# Mutating a nanobody against restriction endonuclease subunit S

A phenylalanine projected from a helix in the middle of the target site, ringed by nanobody side chains. The target was restriction endonuclease subunit S from Cyanophyceae, possibly a single domain of it.

Target sequence: MTIPPEILSLVEQLNQQLDSIDEQANEGLAIAIQLLERFPNNARLIGLSANLGNILFFVYSFRNRIEGITERISGITASNNAIREAGEELSEIWGRVLECKIIVDRSVVVLKDLQ

Starting nanobody (VHH): QVQLVESGGGLVQAGGSLRLSCAASGRTSSIHDMAWFRQAPGKEREFVAAVSLYGITDYADSVKGRFTISRDNAKNTVFLQMNSLKPEDTAVYYCAALLVEKRGGTDKTSRYWGQGTQVTVSS

Predicted complex (target, then binder):
């Protein structure tokens, strides 16, 4: 095994967060669309639905980036520079995933309260 | 089932413009959001722009101010107007759709992708 344990742990945590975000975003979007059938001109609901849809596209993008990073450093000959750069990229992704999680969590609470 | 067909790619000089189109066919009434992604040689597919059913747009920082996404809901078509093109915009551009189907109070989301169209920006 050539991938450092701390990077493997970060990748696992990122994927777990992305699974949760995907599930919550789908749940929230379903609620928002149902409410929009009754209140089609509600600006708050329109914005919530758009943000949740964007997050579902971002989840796909983050999974692809994580997979590409992991593949790049999974060889027995991966350099120390490649491993360091992978850690930096994963840390950037972590920050963006956290932002998505905050938006999704808040959006779902708001949407459930409006039901 | 939705099919997405991109068009409008080609070769253009730096500073030039292209307009991409993506036509959806099939169960298009379930389309909620549409988006453009791109994949440069040796890189992962990356987000470019998205537009919701209600017209709310979002853009990657790298294209903000230069690219404009729009959609014609009646024709189930999304467009990407690309201005001030740079060599780093060279990529295969993919159309994506997020579908939400409403059945008996249970909604399901699905993502669909087009085949891609090549955009090449020369120096």
């Amino acid at each position: 095994m050539t991938i450092p344990p701390e990077i493997l742990s970060l990748v696992e945590q990122l994927n777990q967060q992305l699974d949760s975000i995907d599930e919550q975003a789908n749940e929230g979007l379903a609620i928002a669309i149902q409410l929009l059938e009754r209140f089609p001109n509600n600006a708050r609901l329109i914005g919530l639905s758009a943000n949740l849809g964007n997050i579902l596209f971002f989840v796909y993008s983050f999974r692809n980036r994580i997979e590409g990073i992991t593949e790049r450093i999974s060889g027995i000959t991966a350099s120390n520079n490649a491993i360091r750069e992978a850690g930096e990229e994963l840390s950037e992704i972590w920050g963006r995933v956290l932002e998505c999680k905050i938006i999704v969590d808040r959006s779902v609470v708001v949407l459930k309260d409006l039901q | 089932q939705v099919q997405l067909v991109e068009s409008g790619g080609g070769l253009v000089q730096a500073g030039g413009s292209l307009r991409l189109s993506c036509a959806a066919s099939g169960r298009t009434s379930s389309i909620h959001d549409m988006a453009w992604f791109r994949q440069a040689p040796g890189k992962e597919r990356e987000f470019v722009a998205a537009v919701s059913l209600y017209g709310i747009t979002d853009y990657a920082d790298s294209v903000k101010g230069r690219f404009t996404i729009s959609r014609d809901n009646a024709k189930n078509t999304v467009f990407l107007q690309m201005n001030s093109l740079k060599p780093e915009d060279t990529a295969v551009y993919y159309c994506a759709a997020l579908l939400v189907e409403k059945r008996g109070g249970t909604d399901k989301t699905s993502r669909y992708w087009g085949q891609g169209t090549q955009v090449t920006v020369s120096s």

All structures, and all gains, losses and ties in affinity, were computed rather than measured. Numbering ran sequentially along each chain, not by an antibody scheme.

That phenylalanine, target F57, touched binder D33 and A35 in CDR1, F37 in the framework, A50 in CDR2 and L98 in CDR3. Each mutant was made from the running best nanobody, initially the starting design, and compared with it.

## 1. A35Y

Binder A35 rested against target F57. Modeling suggested that, upon A35Y, the binder lost much of its affinity for the target. The mutant could not be placed reliably, probably because a tyrosine ring did not fit where a methyl group had been.

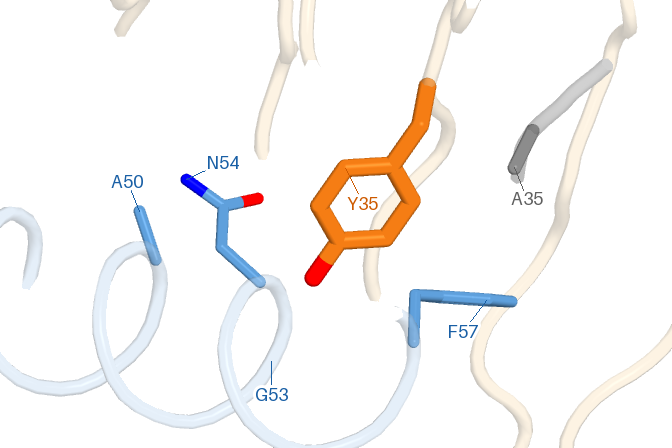
A35Y, with the old side chain in gray, the new one in orange, and target A50, G53, N54 and F57 in blue. Here and below, any dashes link polar atoms that lie close in one sampled model; a bond that most other predictions lack is treated as absent in the text.

## 2. D33H/R111Y

Binder D33 touched target F57, while R111 in CDR3 formed a salt bridge with target D22 and a hydrogen bond to the backbone of target L56. Once D33H/R111Y was introduced, the predicted interaction weakened.

H33 hydrogen-bonded to the backbone of target A50 and lay against target A50, G53 and F57. Y111 kept the backbone bond and touched target L56 and F57. The salt bridge was gone, however, and binder A50 left target F57. Those losses may have outweighed the added packing, though neither mutation was tested alone.

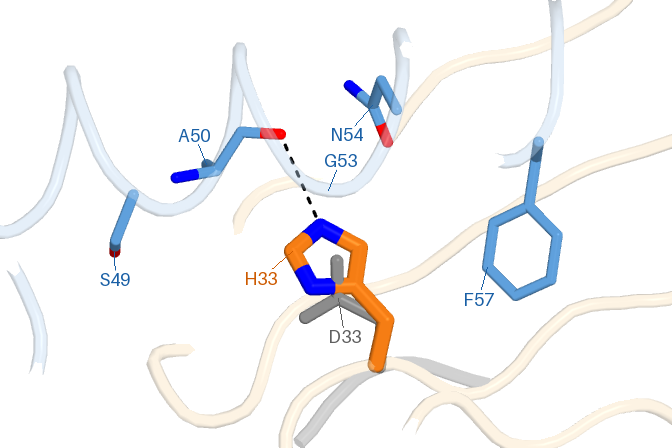
D33H beside target A50, G53 and F57.

## 3. D58N

Binder D58 in CDR2 hydrogen-bonded to target N54. In comparison to the running best, the binder carrying D58N showed a gain in predicted affinity, and the mutation was carried forward.

N58 still touched target N54 but without the hydrogen bond, so the contacts did not explain the gain. A neutral amide may have been less costly to shield from water than a carboxylate of the same size.

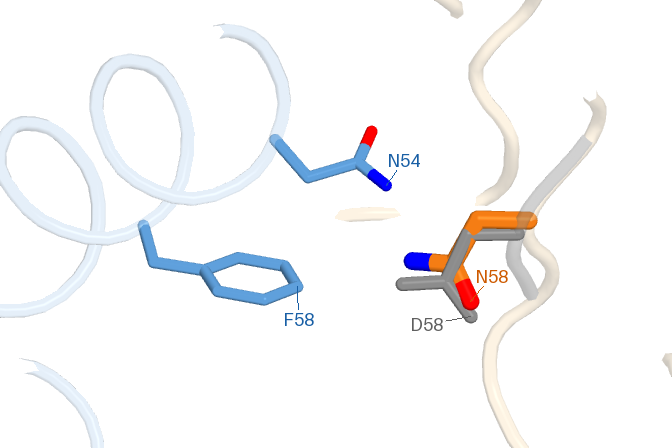
D58N with target N54 and F58.

## 4. N58R/L98R

Binder N58 lay against target N54, and L98 covered target G53, L56 and F57. N58R/L98R seemed to diminish predicted affinity sharply. No dependable pose emerged. Putting a charge on the leucine's nonpolar patch was a likely cause, although R58 could have contributed.

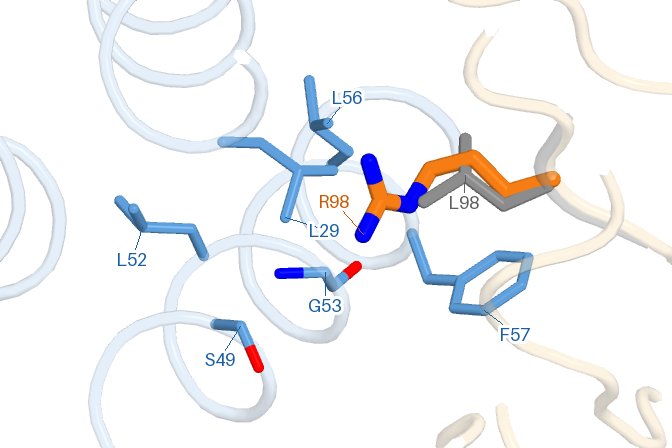
L98R, overlaid on the earlier design's pose, near target L29, G53, L56 and F57.

## 5. I56V

Binder I56 in CDR2 contacted target I46 and A50. Modeling suggested that, upon I56V, the binder retained about the same affinity, and the running best kept its isoleucine.

V56 reached target A50 but no longer I46, and binder E44 lost a contact with target R65. Neither contact appeared to be essential.

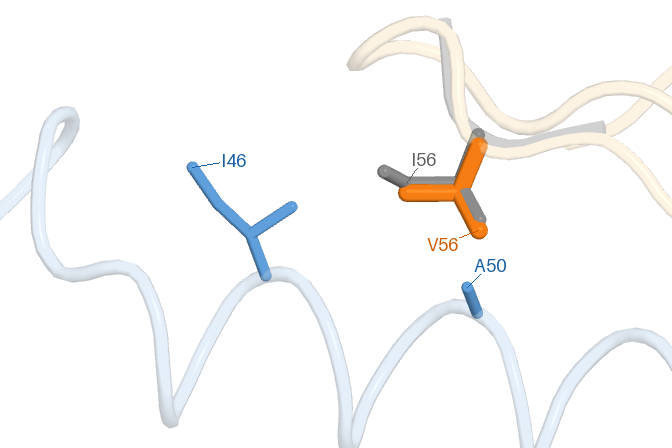
I56V next to target I46 and A50.

## 6. L98T/R111E

Binder L98 sat on target G53, L56 and F57, and R111 engaged target D22 and the L56 backbone. Once L98T/R111E was introduced, the modeled interaction weakened greatly.

The resulting pose was too uncertain to interpret. Threonine offered less nonpolar surface, and glutamate may have been repelled by target D22, so either mutation could have been responsible.

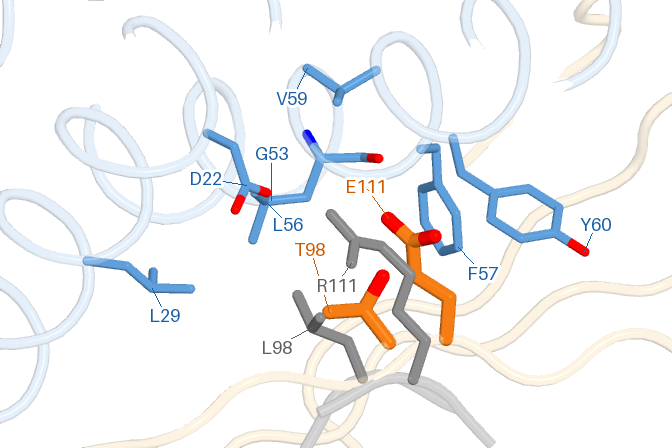
L98T/R111E with target D22, G53, L56, F57 and Y60.

## 7. K102P

Binder K102 in CDR3 had formed a salt bridge with target E37 in the starting model, but in the running best it only grazed target Q34. The binder carrying K102P showed essentially no change in computed affinity, and the mutation was not kept.

P102 made no consistent contact with the target. This position probably contributed little, and the loop apparently tolerated proline's restricted backbone.

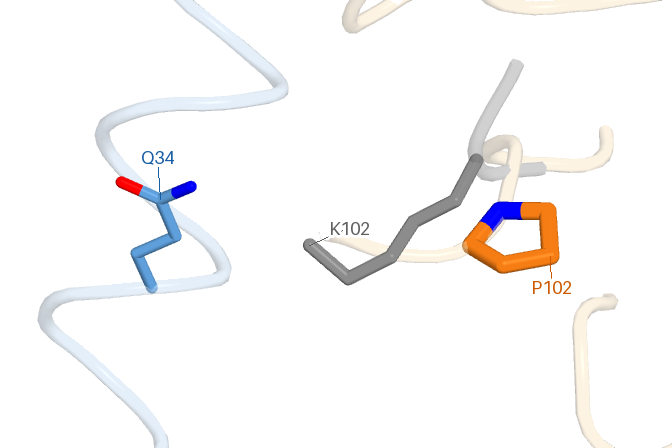
K102P and target Q34.

## 8. I56M/N58K

Binder I56 touched target I46 and A50, and N58 touched target N54. I56M/N58K seemed to cut predicted affinity severely.

M56 and K58 kept the same partners, leaving the loss unexplained by contacts. Lysine's charge or the cost of ordering longer, more flexible side chains may have mattered.

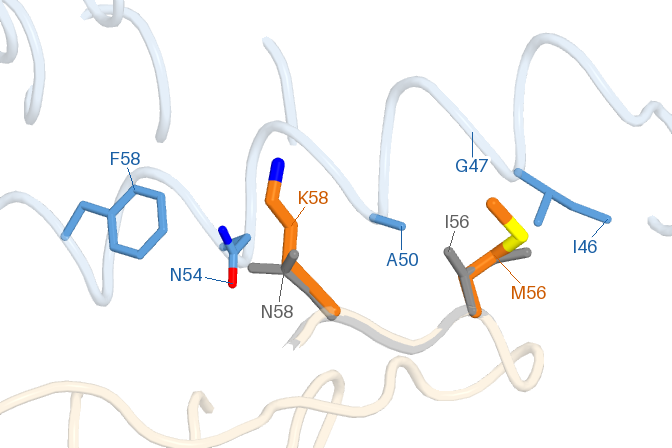
I56M/N58K alongside target I46, A50, N54 and F58.

## 9. L98K/D107S

In CDR3, binder L98 contacted target G53, L56 and F57, while D107 rested on target A30. Modeling suggested that, upon L98K/D107S, the binder lost a great deal of affinity.

No trustworthy placement was found. As in the mutant containing L98R, a charge facing the nonpolar patch was the natural suspect, though this pair alone could not establish it.

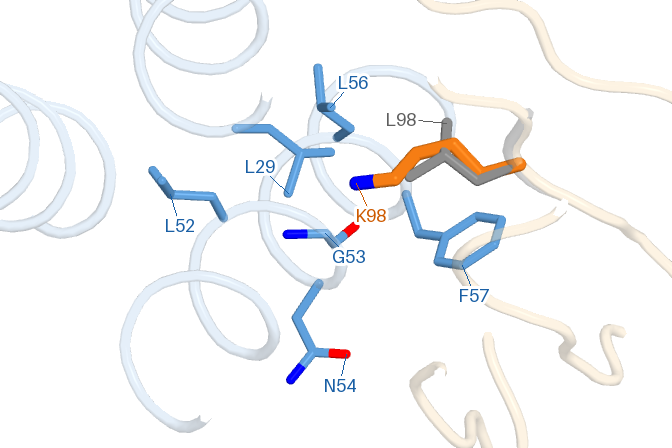
L98K, superimposed on the earlier design's pose, with target L29, G53, L56 and F57.

## 10. L98F/V100A

Binder L98 lay over target G53, L56 and F57, and nearby V100 met target L29 and I33. Once L98F/V100A was introduced, the computed interaction became far weaker.

F98 kept target L56 and F57 but lost G53, and A100 reached only target I33. A flat ring may have fitted poorly over the glycine, while alanine was probably too short to reach L29. Their separate costs were unknown.

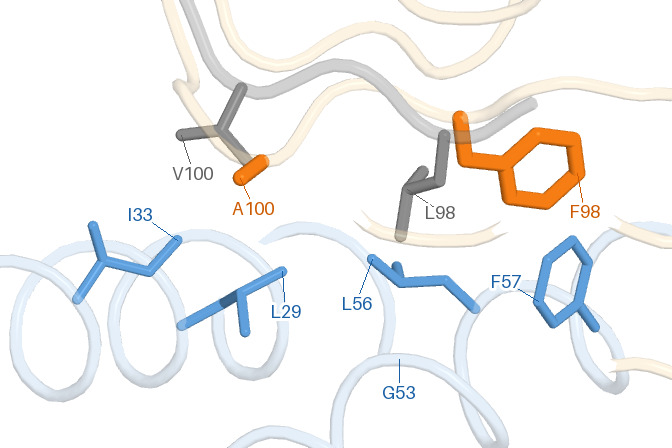
L98F/V100A among target L29, I33, G53, L56 and F57.

## 11. Y54M/D107H

Binder Y54 in CDR2 leaned on target L36 and I46, and D107 on target A30. In comparison to the running best, the binder carrying Y54M/D107H showed a loss of predicted affinity.

H107 still touched target A30, whereas M54 retained only target I46. The broad tyrosine ring may have spanned this hydrophobic patch better, but an effect of the histidine could not be excluded.

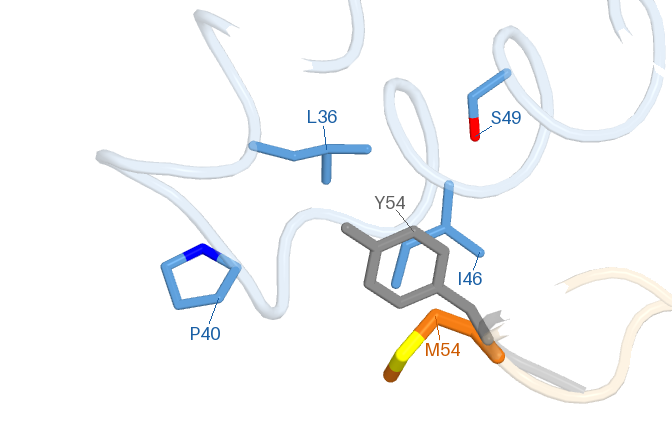
Y54M near target L36, P40, I46 and S49.

## 12. I56Y

Binder I56 sat against target I46 and A50. I56Y seemed to diminish modeled affinity greatly.

Y56 kept both partners and added target G47, and binder F47 picked up target N54. However, binder A50 parted from target F57, and binder V100 from target L29. Since the smaller valine had been tolerated, the bulky ring probably shifted the nanobody at the expense of packing elsewhere.

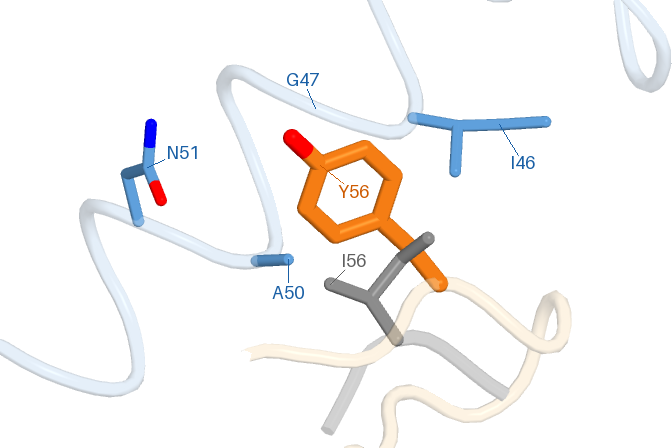
I56Y with target I46, G47, A50 and N51.

## 13. L98I/D107S

Binder L98 touched target G53, L56 and F57, and D107 touched target A30. Modeling suggested that, upon L98I/D107S, the binder roughly retained its affinity, so the running best was unchanged.

I98 and S107 preserved those contacts. This mutant differed from mutant 9 only at position 98, which tied that earlier loss to the lysine. The patch appeared to suit a branched aliphatic side chain of leucine's size.

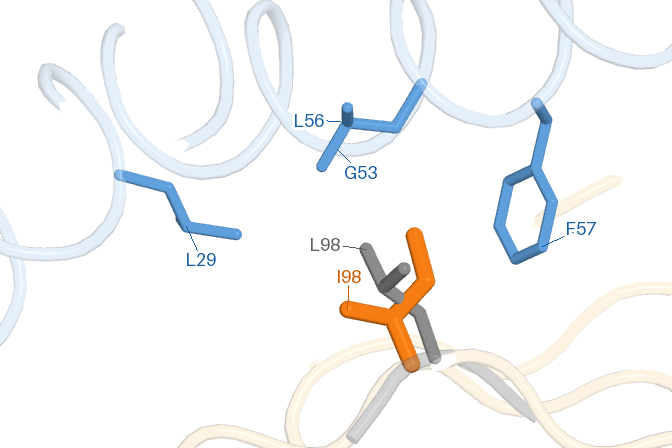
L98I beside target L29, G53, L56 and F57.

## 14. S52H

Binder S52 in CDR2 contacted target A50. Once S52H was introduced, the predicted interaction weakened.

H52 spread across target A50, G53 and N54. Elsewhere, binder H32 gained target L29, and binder E44 lost target R65. The wider contact brought no net benefit, perhaps because the ring crowded the helix or buried polar atoms without partners.

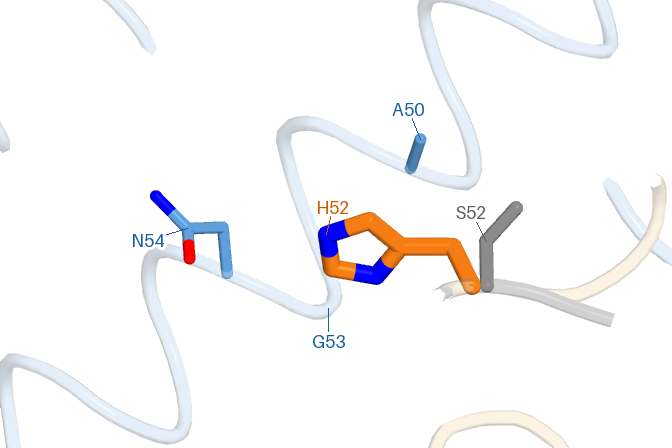
S52H next to target A50, G53 and N54.

## 15. L98F/D107I

Binder L98 rested on target G53, L56 and F57, and D107 on target A30. In comparison to the running best, the binder carrying L98F/D107I showed a large loss of computed affinity.

I107 stayed on target A30, but F98 again missed target G53. Binder H32 traded packing against target I33 for a hydrogen bond to target S49, and binder F37 and N58 gained target S61 and F58, respectively. Binder T109 stopped packing against target N26, and R111 lost its salt bridge. Both mutants containing F98 fared badly, suggesting that the ring disturbed the fit, although neither isolated it.

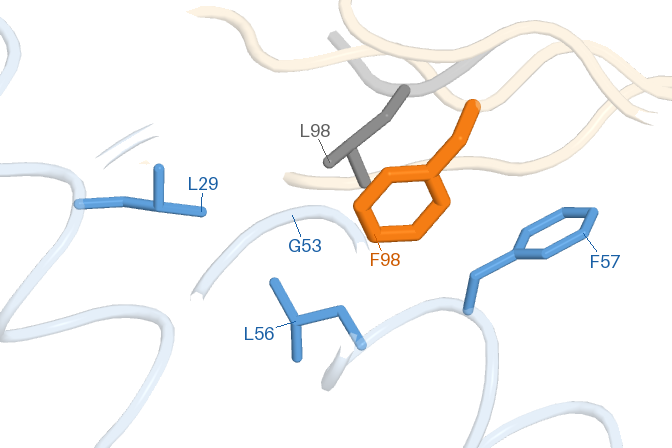
L98F with target L29, G53, L56 and F57.

## 16. N58Q/D107E

Binder N58 met target N54, and D107 met target A30. N58Q/D107E, which lengthened each side chain by a methylene group, seemed to diminish predicted affinity.

Both contacts persisted, and E107 added a hydrogen bond to target Q34, so the contacts gave no clear cause. Position 58 may have preferred the shorter amide.

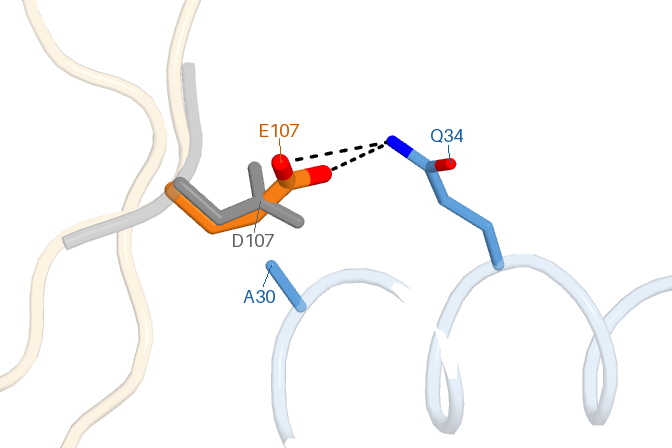
D107E near target A30 and Q34.

## 17. H32Q/R111M

Binder H32 in CDR1 touched target I33 and S49, while R111 paired with target D22 and hydrogen-bonded to the target L56 backbone. Modeling suggested that, upon H32Q/R111M, the binder gained affinity, and both mutations entered the running best.

Q32 kept only target I33. M111 gave up arginine's polar bonds and settled against target F57 and Y60. Methionine's flexible, nonpolar side chain plausibly suited these aromatic rings, but the gain could be assigned only to the pair.

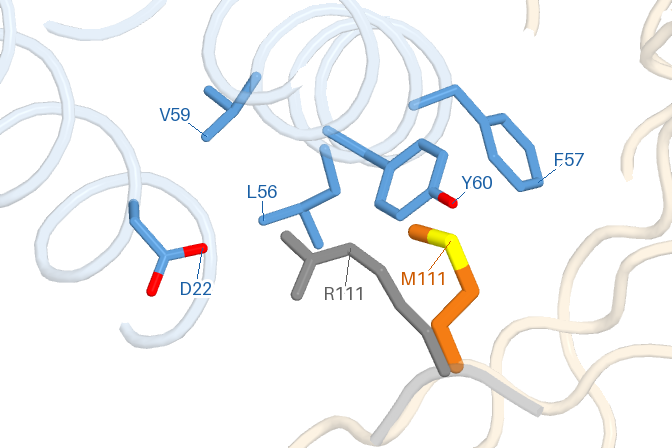
R111M with target D22, L56, F57 and Y60.

## The final design

The best design overall carried H32Q/D58N/R111M and was predicted to bind far better than the start, with a confidently modeled interface.

Final sequence: QVQLVESGGGLVQAGGSLRLSCAASGRTSSIQDMAWFRQAPGKEREFVAAVSLYGITNYADSVKGRFTISRDNAKNTVFLQMNSLKPEDTAVYYCAALLVEKRGGTDKTSMYWGQGTQVTVSS

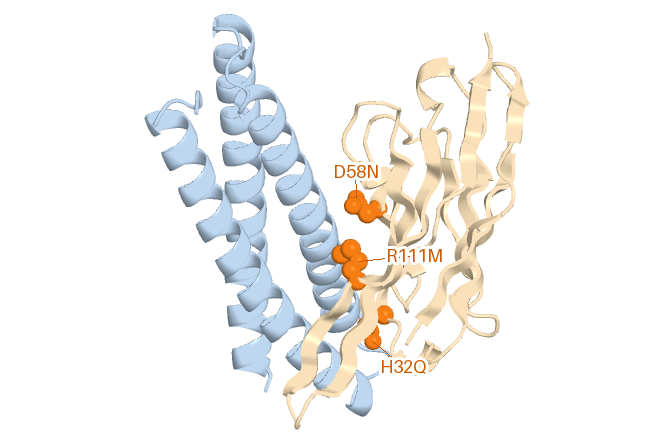
The whole final complex, with the target in pale blue, the binder in pale orange and the side chains changed by H32Q/D58N/R111M as orange spheres.

## What the predictions favored

The predictions favored close, largely nonpolar packing around target F57 and Y60. Binder D33, A35, F37, F47, A50, L98 and M111 surrounded the phenylalanine, while F37, R45, M111 and W113 met the tyrosine. Position 35 favored a small side chain, and position 98 leucine or isoleucine. Methionine at 111, together with glutamine at 32, was preferred even at the cost of a salt bridge.

In CDR2, the models favored a short, neutral amide at 58 against target N54, isoleucine or valine at 56, and the small serine at 52. Binder Y54 on target L36 and I46, and binder V100 on target L29 and I33, looked worth keeping, although each was changed only in a double mutant. Position 102 tolerated proline, and 107 tolerated serine alongside L98I.

The predictions argued against rings at binder positions 35, 52 and 56 and against positive charge at 98. With less certainty, they also disfavored phenylalanine or threonine at 98 and longer or charged side chains at 58. On this helical surface, added contacts often accompanied weaker predicted binding, and side chains that fitted the available space fared better.